How does a small protein hold on to a surface that is partly greasy and partly polar? This site set tryptophan, tyrosine and methionine among charged side chains and loops rich in serine, threonine and glycine. A partner had to cover the nonpolar parts without stranding polar groups that water would otherwise satisfy.

The target was a flavodoxin-like domain-containing protein from Secundilactobacillus: MTAKNLIAFYSWSGNTEALATAISHLTDSDVYEIKVPADTFSDDMYATSDIAKQQLANNQLPSLSGQVPDVSQYEHVFVGGPTWSGAPSTPVLRFLNAIKDSPVTLIPFYTHAGTAGGYEQAFAKAAAQSHVLKGFGTSGYGVGHAESQVKAWLNRIGID

The starting design was an 89-residue minibinder: QLNLNNKKAMIEYKNQVKEEFEKSPEEAMEYFKKNAKNLSYDAKGMILYVMRMFGVSEEKIKEVGKAIGVDYEEAKAEVERYEDVFGVQ

Every structure and effect I describe was computed by a prediction model, and none was measured. Each round modified the best design so far, which I call the reference. At the outset, the model could not place the binder on the target with any confidence.

We began with V88M on the binder: predicted binding down against the reference. This put a longer, more flexible side chain in helix 5, but neither version had a reliable position on the target, so no contacts could explain the drop.

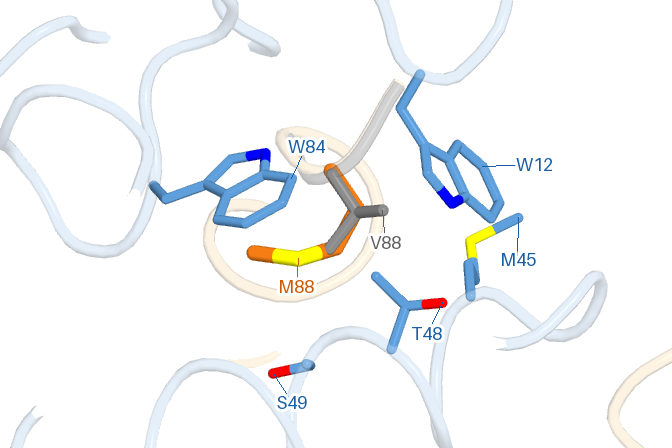
V88M near target W12, M45, T48, S49 and W84, with the old side chain gray, the new one orange and target residues blue, as in all the close-ups. Only one of the repeated predictions is pictured each time, with dashes for its possible hydrogen bonds; the text follows the consensus of the predictions, so the two can differ.

With E22G/R52F/V85L installed, the design was predicted to be an inferior binder. The substitutions removed charges from helices 1 and 3 and enlarged a nonpolar side chain in helix 5. The placement stayed uncertain, and I could not assign the loss to any one of them.

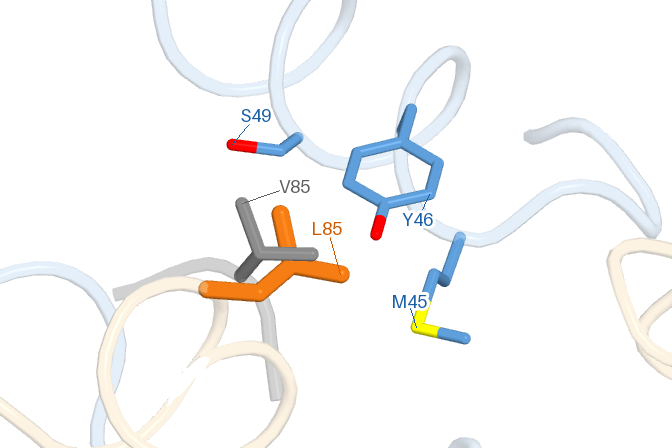
V85L with target M45, Y46 and S49.

Round three tested R52H/F54W against the target: probable impairment, by the model's account. Both positions lay in binder helix 3, where an imidazole replaced a long cation and an indole replaced a phenyl ring. Again there was no trustworthy complex to interpret.

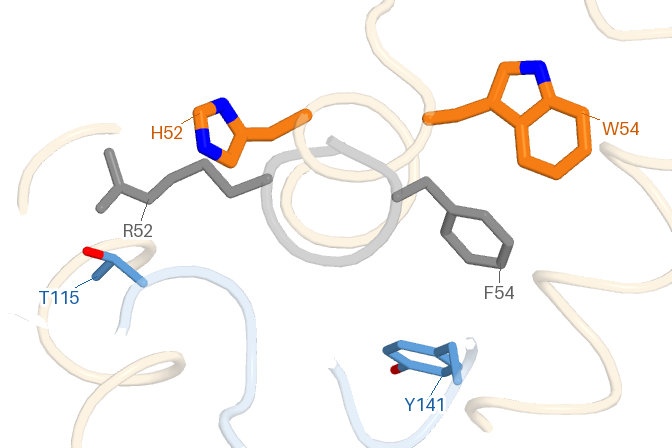
R52H/F54W with target T115 and Y141.

It seemed from the prediction that V85R left affinity for the target lower. A small nonpolar residue in helix 5 had become long and charged, but with the binder still unplaced, the cause was unclear. The starting design remained the reference.

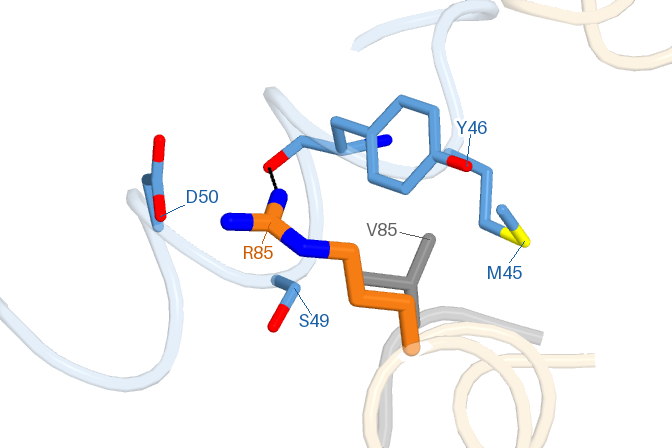
V85R with target M45, Y46, S49 and D50.

Through K7R/E78Q/Y82F the binder was next modified, and its predicted affinity rose. Now there was a credible complex. In helix 1, binder R7 formed a salt bridge with target D44 and lay against target Y46. In helix 5, binder F82 only grazed that tyrosine, and Q78 made no consistent contact.

Arginine's flat, charged end suits a spot with both a carboxylate and an aromatic ring, which made it a tempting explanation. But the three substitutions arrived together, and they shared the credit as they entered the reference.

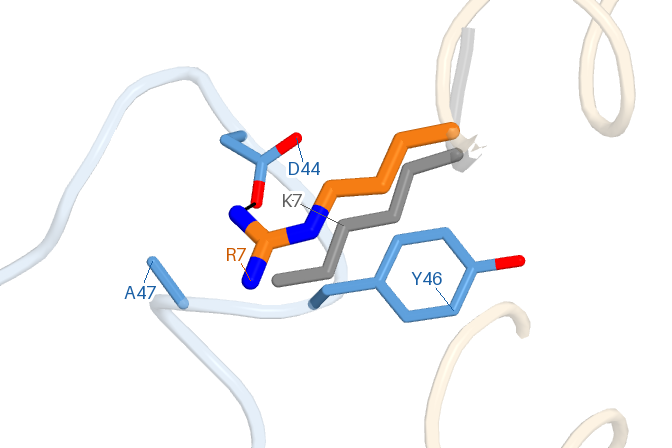
K7R with target D44, Y46 and A47.

Our model estimated that G87V/V88I greatly diminished binding. In the reference, binder G87 in helix 5 skimmed target P82, T83, W84 and A113. Its neighbor V88 nestled among target W12, T48, S49 and W84, and there was a backbone hydrogen bond between V88 and W84. With both residues enlarged, the model lost track of the complex. Crowding was a reasonable guess, though this round could not say at which position.

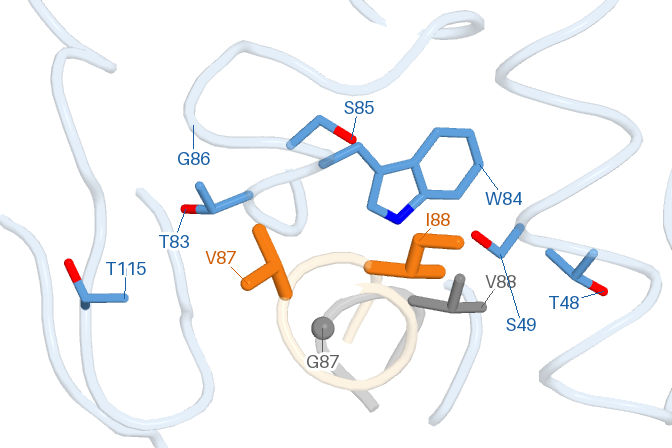
G87V/V88I with target T48, S49, T83, W84, S85, G86 and T115.

Then came F86L on the binder: computed binding far down against the reference. The phenylalanine in helix 5 had rested on target M45, and with leucine no dependable arrangement survived. Leucine is also hydrophobic, so I inferred that the size or flat face of the ring mattered, as it often does beside a methionine sulfur.

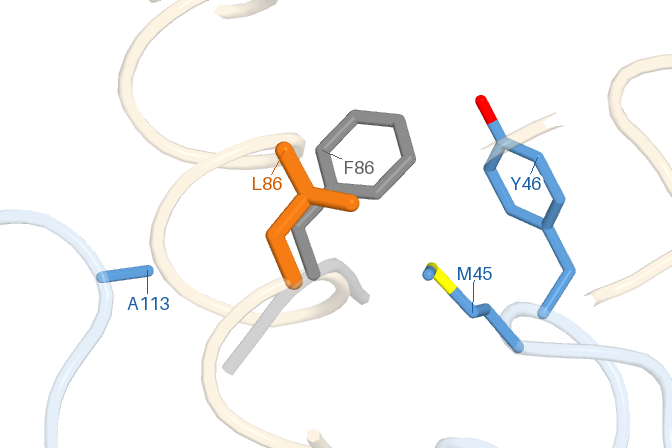
F86L with target M45, Y46 and A113.

Carrying K14Y, the design emerged from the calculation a superior binder, and it became the reference. The lysine in helix 1 had made no lasting contact, while the tyrosine just brushed target M45. Further away, binder R52 settled against target G114 and T115, and binder M53 against target A113. So light a touch hardly explained the gain by itself, and a better seating of the whole binder may have contributed.

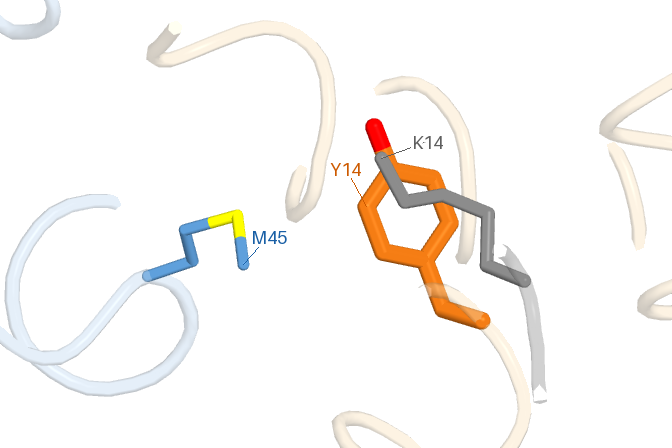
K14Y with target M45.

Round nine tried V85Y against the target: probable impairment, and a large one in the model. Binder V85 had fitted against target M45 and Y46, whereas the tyrosine variant could not be positioned reliably. The ring was plausibly too big for a space that a valine filled, and the valine stayed.

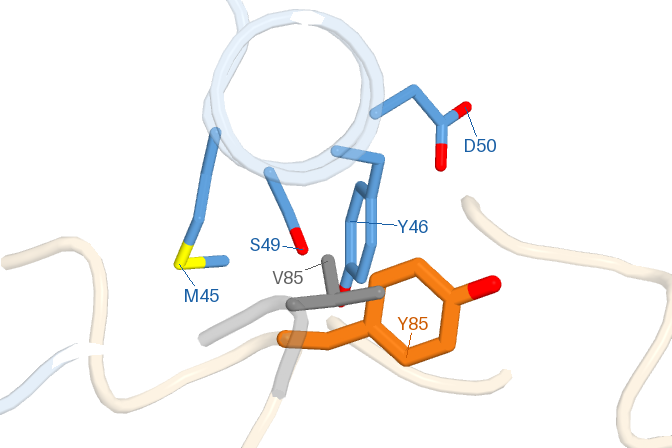
V85Y with target M45, Y46, S49 and D50.

It appeared that F86Y left predicted affinity about where it was. Both rings lay against target M45 and Y46, and the tyrosine added a hydrogen bond to Y46. Meanwhile, binder R52 came away from target G114 and T115, and binder D84 from target K53. Those changes may have offset each other. Taken with the leucine result, this suggested that position 86 needed the ring and could do without the hydroxyl. The reference kept phenylalanine.

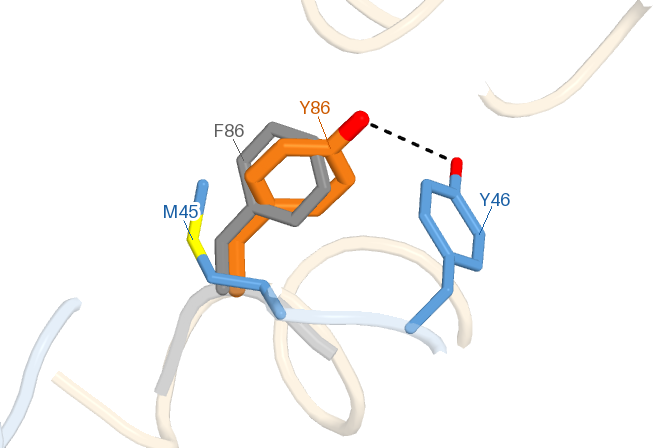
F86Y with target M45 and Y46.

Y49F/F54W next altered helix 3, and the binder's modelled affinity rose. Binder residue 49 gave up its hydrogen bond to the backbone of target A113 but still leaned on that alanine. Binder residue 54 stayed against target Y141, now with a broader ring. The contacts of binder R52 with target G114 and T115, and of binder D84 with target K53, dropped out.

More aromatic surface might have helped, or shedding a hydroxyl that was costly to bury, but the pair was not separated. Both were carried forward.

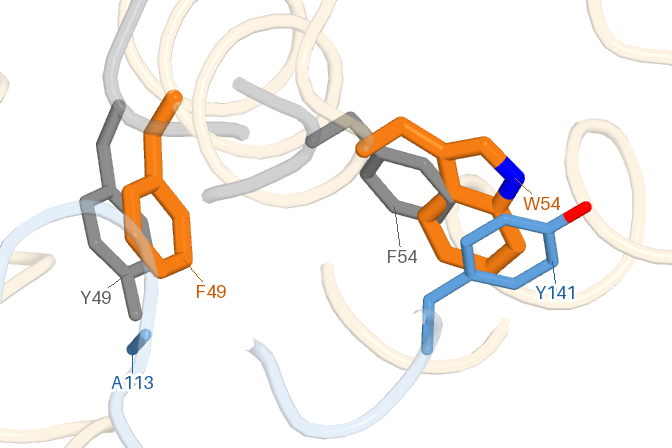
Y49F/F54W with target A113 and Y141.

The model estimated that R52H boosted binding, and it joined the reference. The arginine in helix 3 had only glanced off target G114 and T115, while the histidine sat properly against G114. Glycine leaves its backbone exposed, and a compact ring may cover that better than a long, mobile chain.

Notice that the reference now held R52H/F54W, the very pair that had lowered predicted binding in round three. Their value apparently depended on the rest of the binder, perhaps on its already having a settled position.

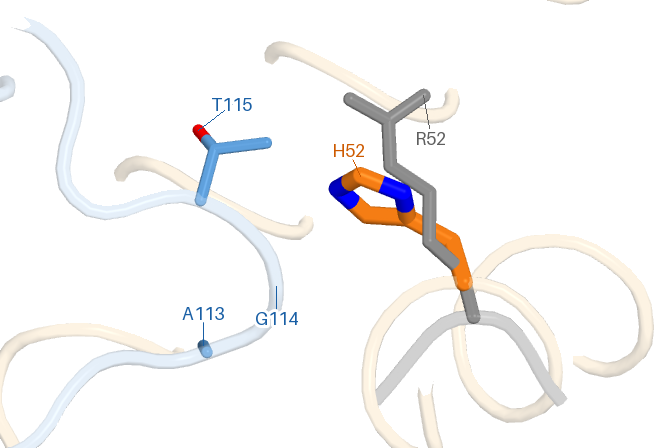
R52H with target A113, G114 and T115.

Next was Q89Y on the binder: predicted binding sharply down against the reference. This terminal loop residue had touched target S13 and M45, with a backbone hydrogen bond to S13. With tyrosine, the model no longer found a convincing complex. A chain end can look like a free place to substitute, but a rigid ring probably could not tuck in where the slender glutamine had.

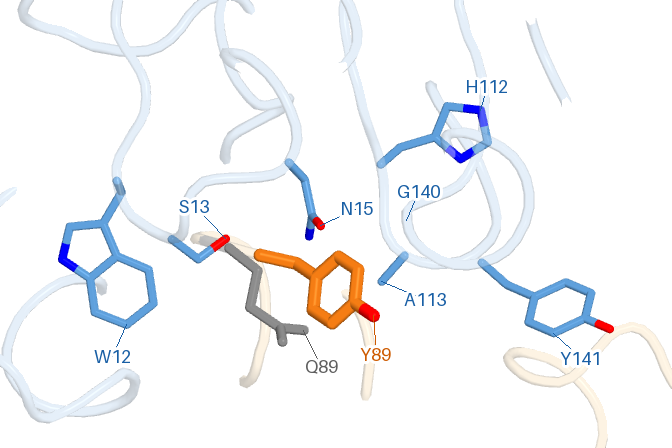
Q89Y with target W12, S13, N15, H112, A113, G140 and Y141.

With L2I/G87S in place, the design was expected to be an inferior binder. Residue 2, in the binder's opening loop, touched target Y46 either way. Binder S87 made a hydrogen bond to the backbone of target T83, and target T115 gained a hydrogen bond from binder H52 and contact with binder E83. However, binder D84 lost its hydrogen bond to target S85.

The added polar contacts thus brought no net benefit. Both rounds that replaced G87 had gone badly, which hinted at tight space there, although each included a second substitution.

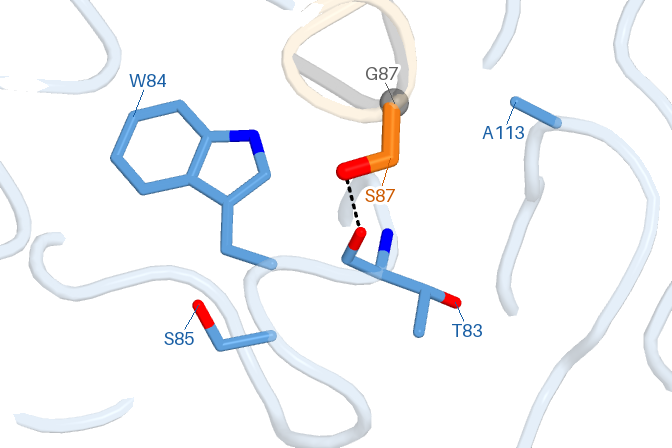
G87S with target T83, W84, S85 and A113.

Round fifteen set I11T against the target: probable improvement, according to the model. The isoleucine in helix 1 had pressed on target M45 and Y46, while the threonine only skirted these and D44. At the binder's far end, Q89 shifted its packing from target S13 to W12, and V88 let go of W12.

The contacts did not readily explain this gain. A smaller, more polar residue may have suited the edge near the aspartate, or allowed other parts to settle. The threonine was kept.

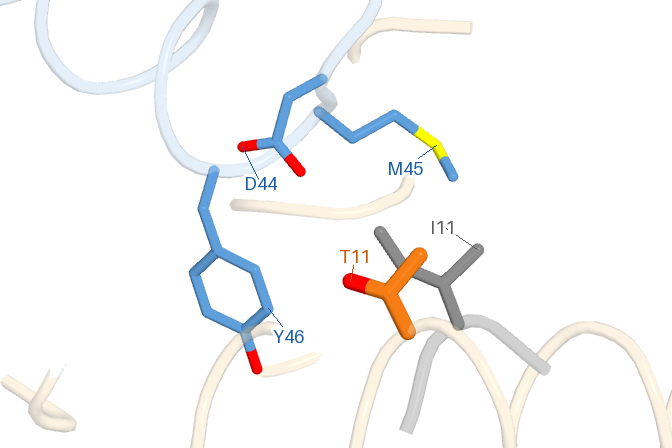
I11T with target D44, M45 and Y46.

It seemed that R7K/M53L/E83R left computed affinity much lower. Binder R7 had by then paired with target D50, and lysine lost that salt bridge while still touching Y46. Binder L53 met target A113 as methionine had. In helix 5, binder E83 had lain along target A113, G114 and T115, hydrogen bonding to both the backbone and side chain of T115. Arginine lost those bonds and the G114 contact.

Binder H52 also left target G114, although binder V88 and Q89 regained target W12 and S13, respectively. Arginine cannot accept hydrogen bonds as a carboxylate does, so that swap was a natural suspect, but so was the broken salt bridge.

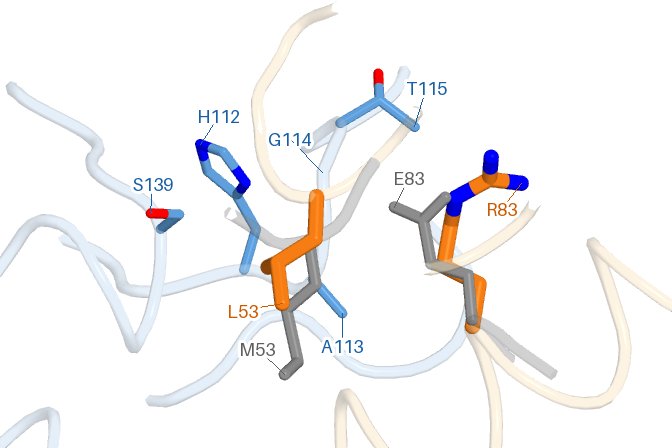
M53L/E83R with target H112, A113, G114, T115 and S139.

The binder was then modified through V88I, and its predicted affinity held steady. Isoleucine preserved the valine's contacts with target M45, T48, S49 and W84, including the backbone hydrogen bond. It also reached target W12, but binder Q89 lost that contact, making this look like an even trade. The reference kept valine. This tolerance pointed toward G87V as the trouble in round six, though the background had changed since then.

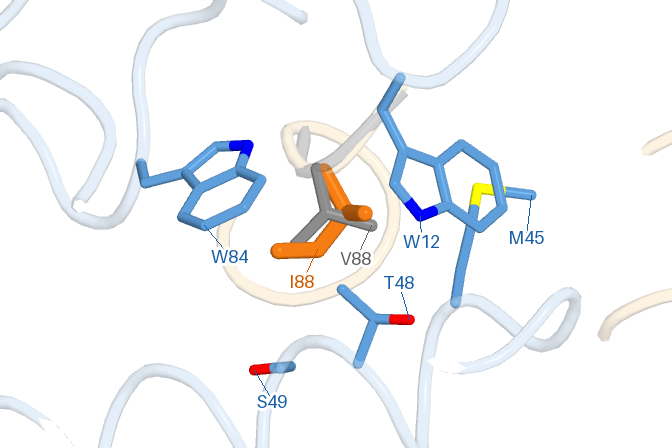
V88I with target W12, M45, T48, S49 and W84.

Our model estimated that V85Y, tried on this newer reference, strongly diminished binding. This time the complex could be inspected. The tyrosine lay against target Y46 and S49, abandoning the valine's contact with M45. Binder Y14 also lost target M45, binder F86 lost Y46, and binder E83 lost G114, while binder V88 picked up W12. I read this as a bulky ring wedging the interface out of register, consistent with round nine.

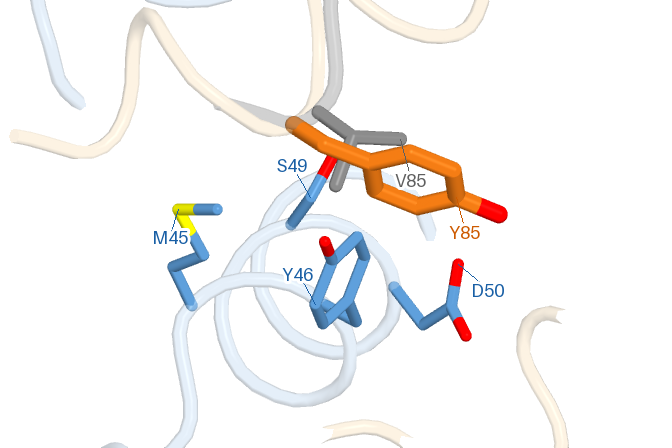
V85Y with target M45, Y46, S49 and D50.

The best design overall was therefore the reference from round fifteen, carrying K7R/I11T/K14Y/Y49F/R52H/F54W/E78Q/Y82F. It had a confidently modelled interface and far better predicted binding than the start.

Its sequence was: QLNLNNRKAMTEYYNQVKEEFEKSPEEAMEYFKKNAKNLSYDAKGMILFVMHMWGVSEEKIKEVGKAIGVDYEEAKAQVERFEDVFGVQ

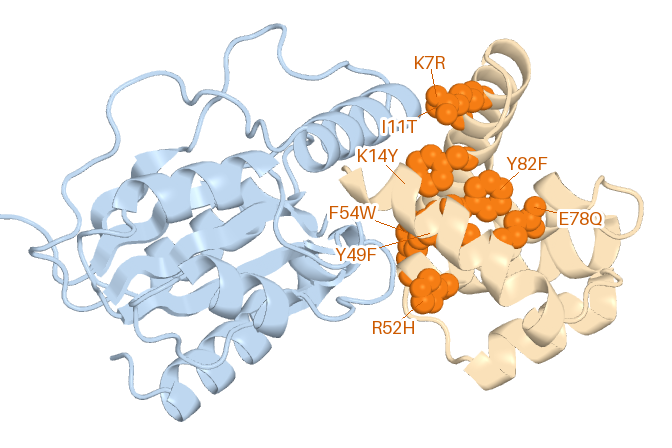
The whole final complex, with the target pale blue, the binder pale orange and side chains that differ from the start as orange spheres.

So what did this target want? The predictions favored a close-fitting nonpolar cover for target M45 and Y46, with a small valine at binder position 85 and an aromatic ring at 86, flanked by L2 and Y14 and by a modest threonine at 11. Binder position 88 accepted valine or isoleucine beside target W84, and Q89 held the chain end against target W12 and S13. From helix 3, the favored design laid F49 and M53 on target A113, H52 on G114 and W54 on Y141.

Around these sat the polar partners: binder R7 with target D50, binder E83 with target T115, and binder D84 with target K53 and S85. Their individual worth was never isolated.

The predictions argued against enlarging binder position 85, removing the ring at 86 or putting tyrosine at 89. More tentatively, they disfavored replacing G87 or giving up R7 and E83. Throughout, they favored side chains that fitted the available space and left their neighbors' contacts intact, and an extra hydrogen bond was no guarantee of a gain.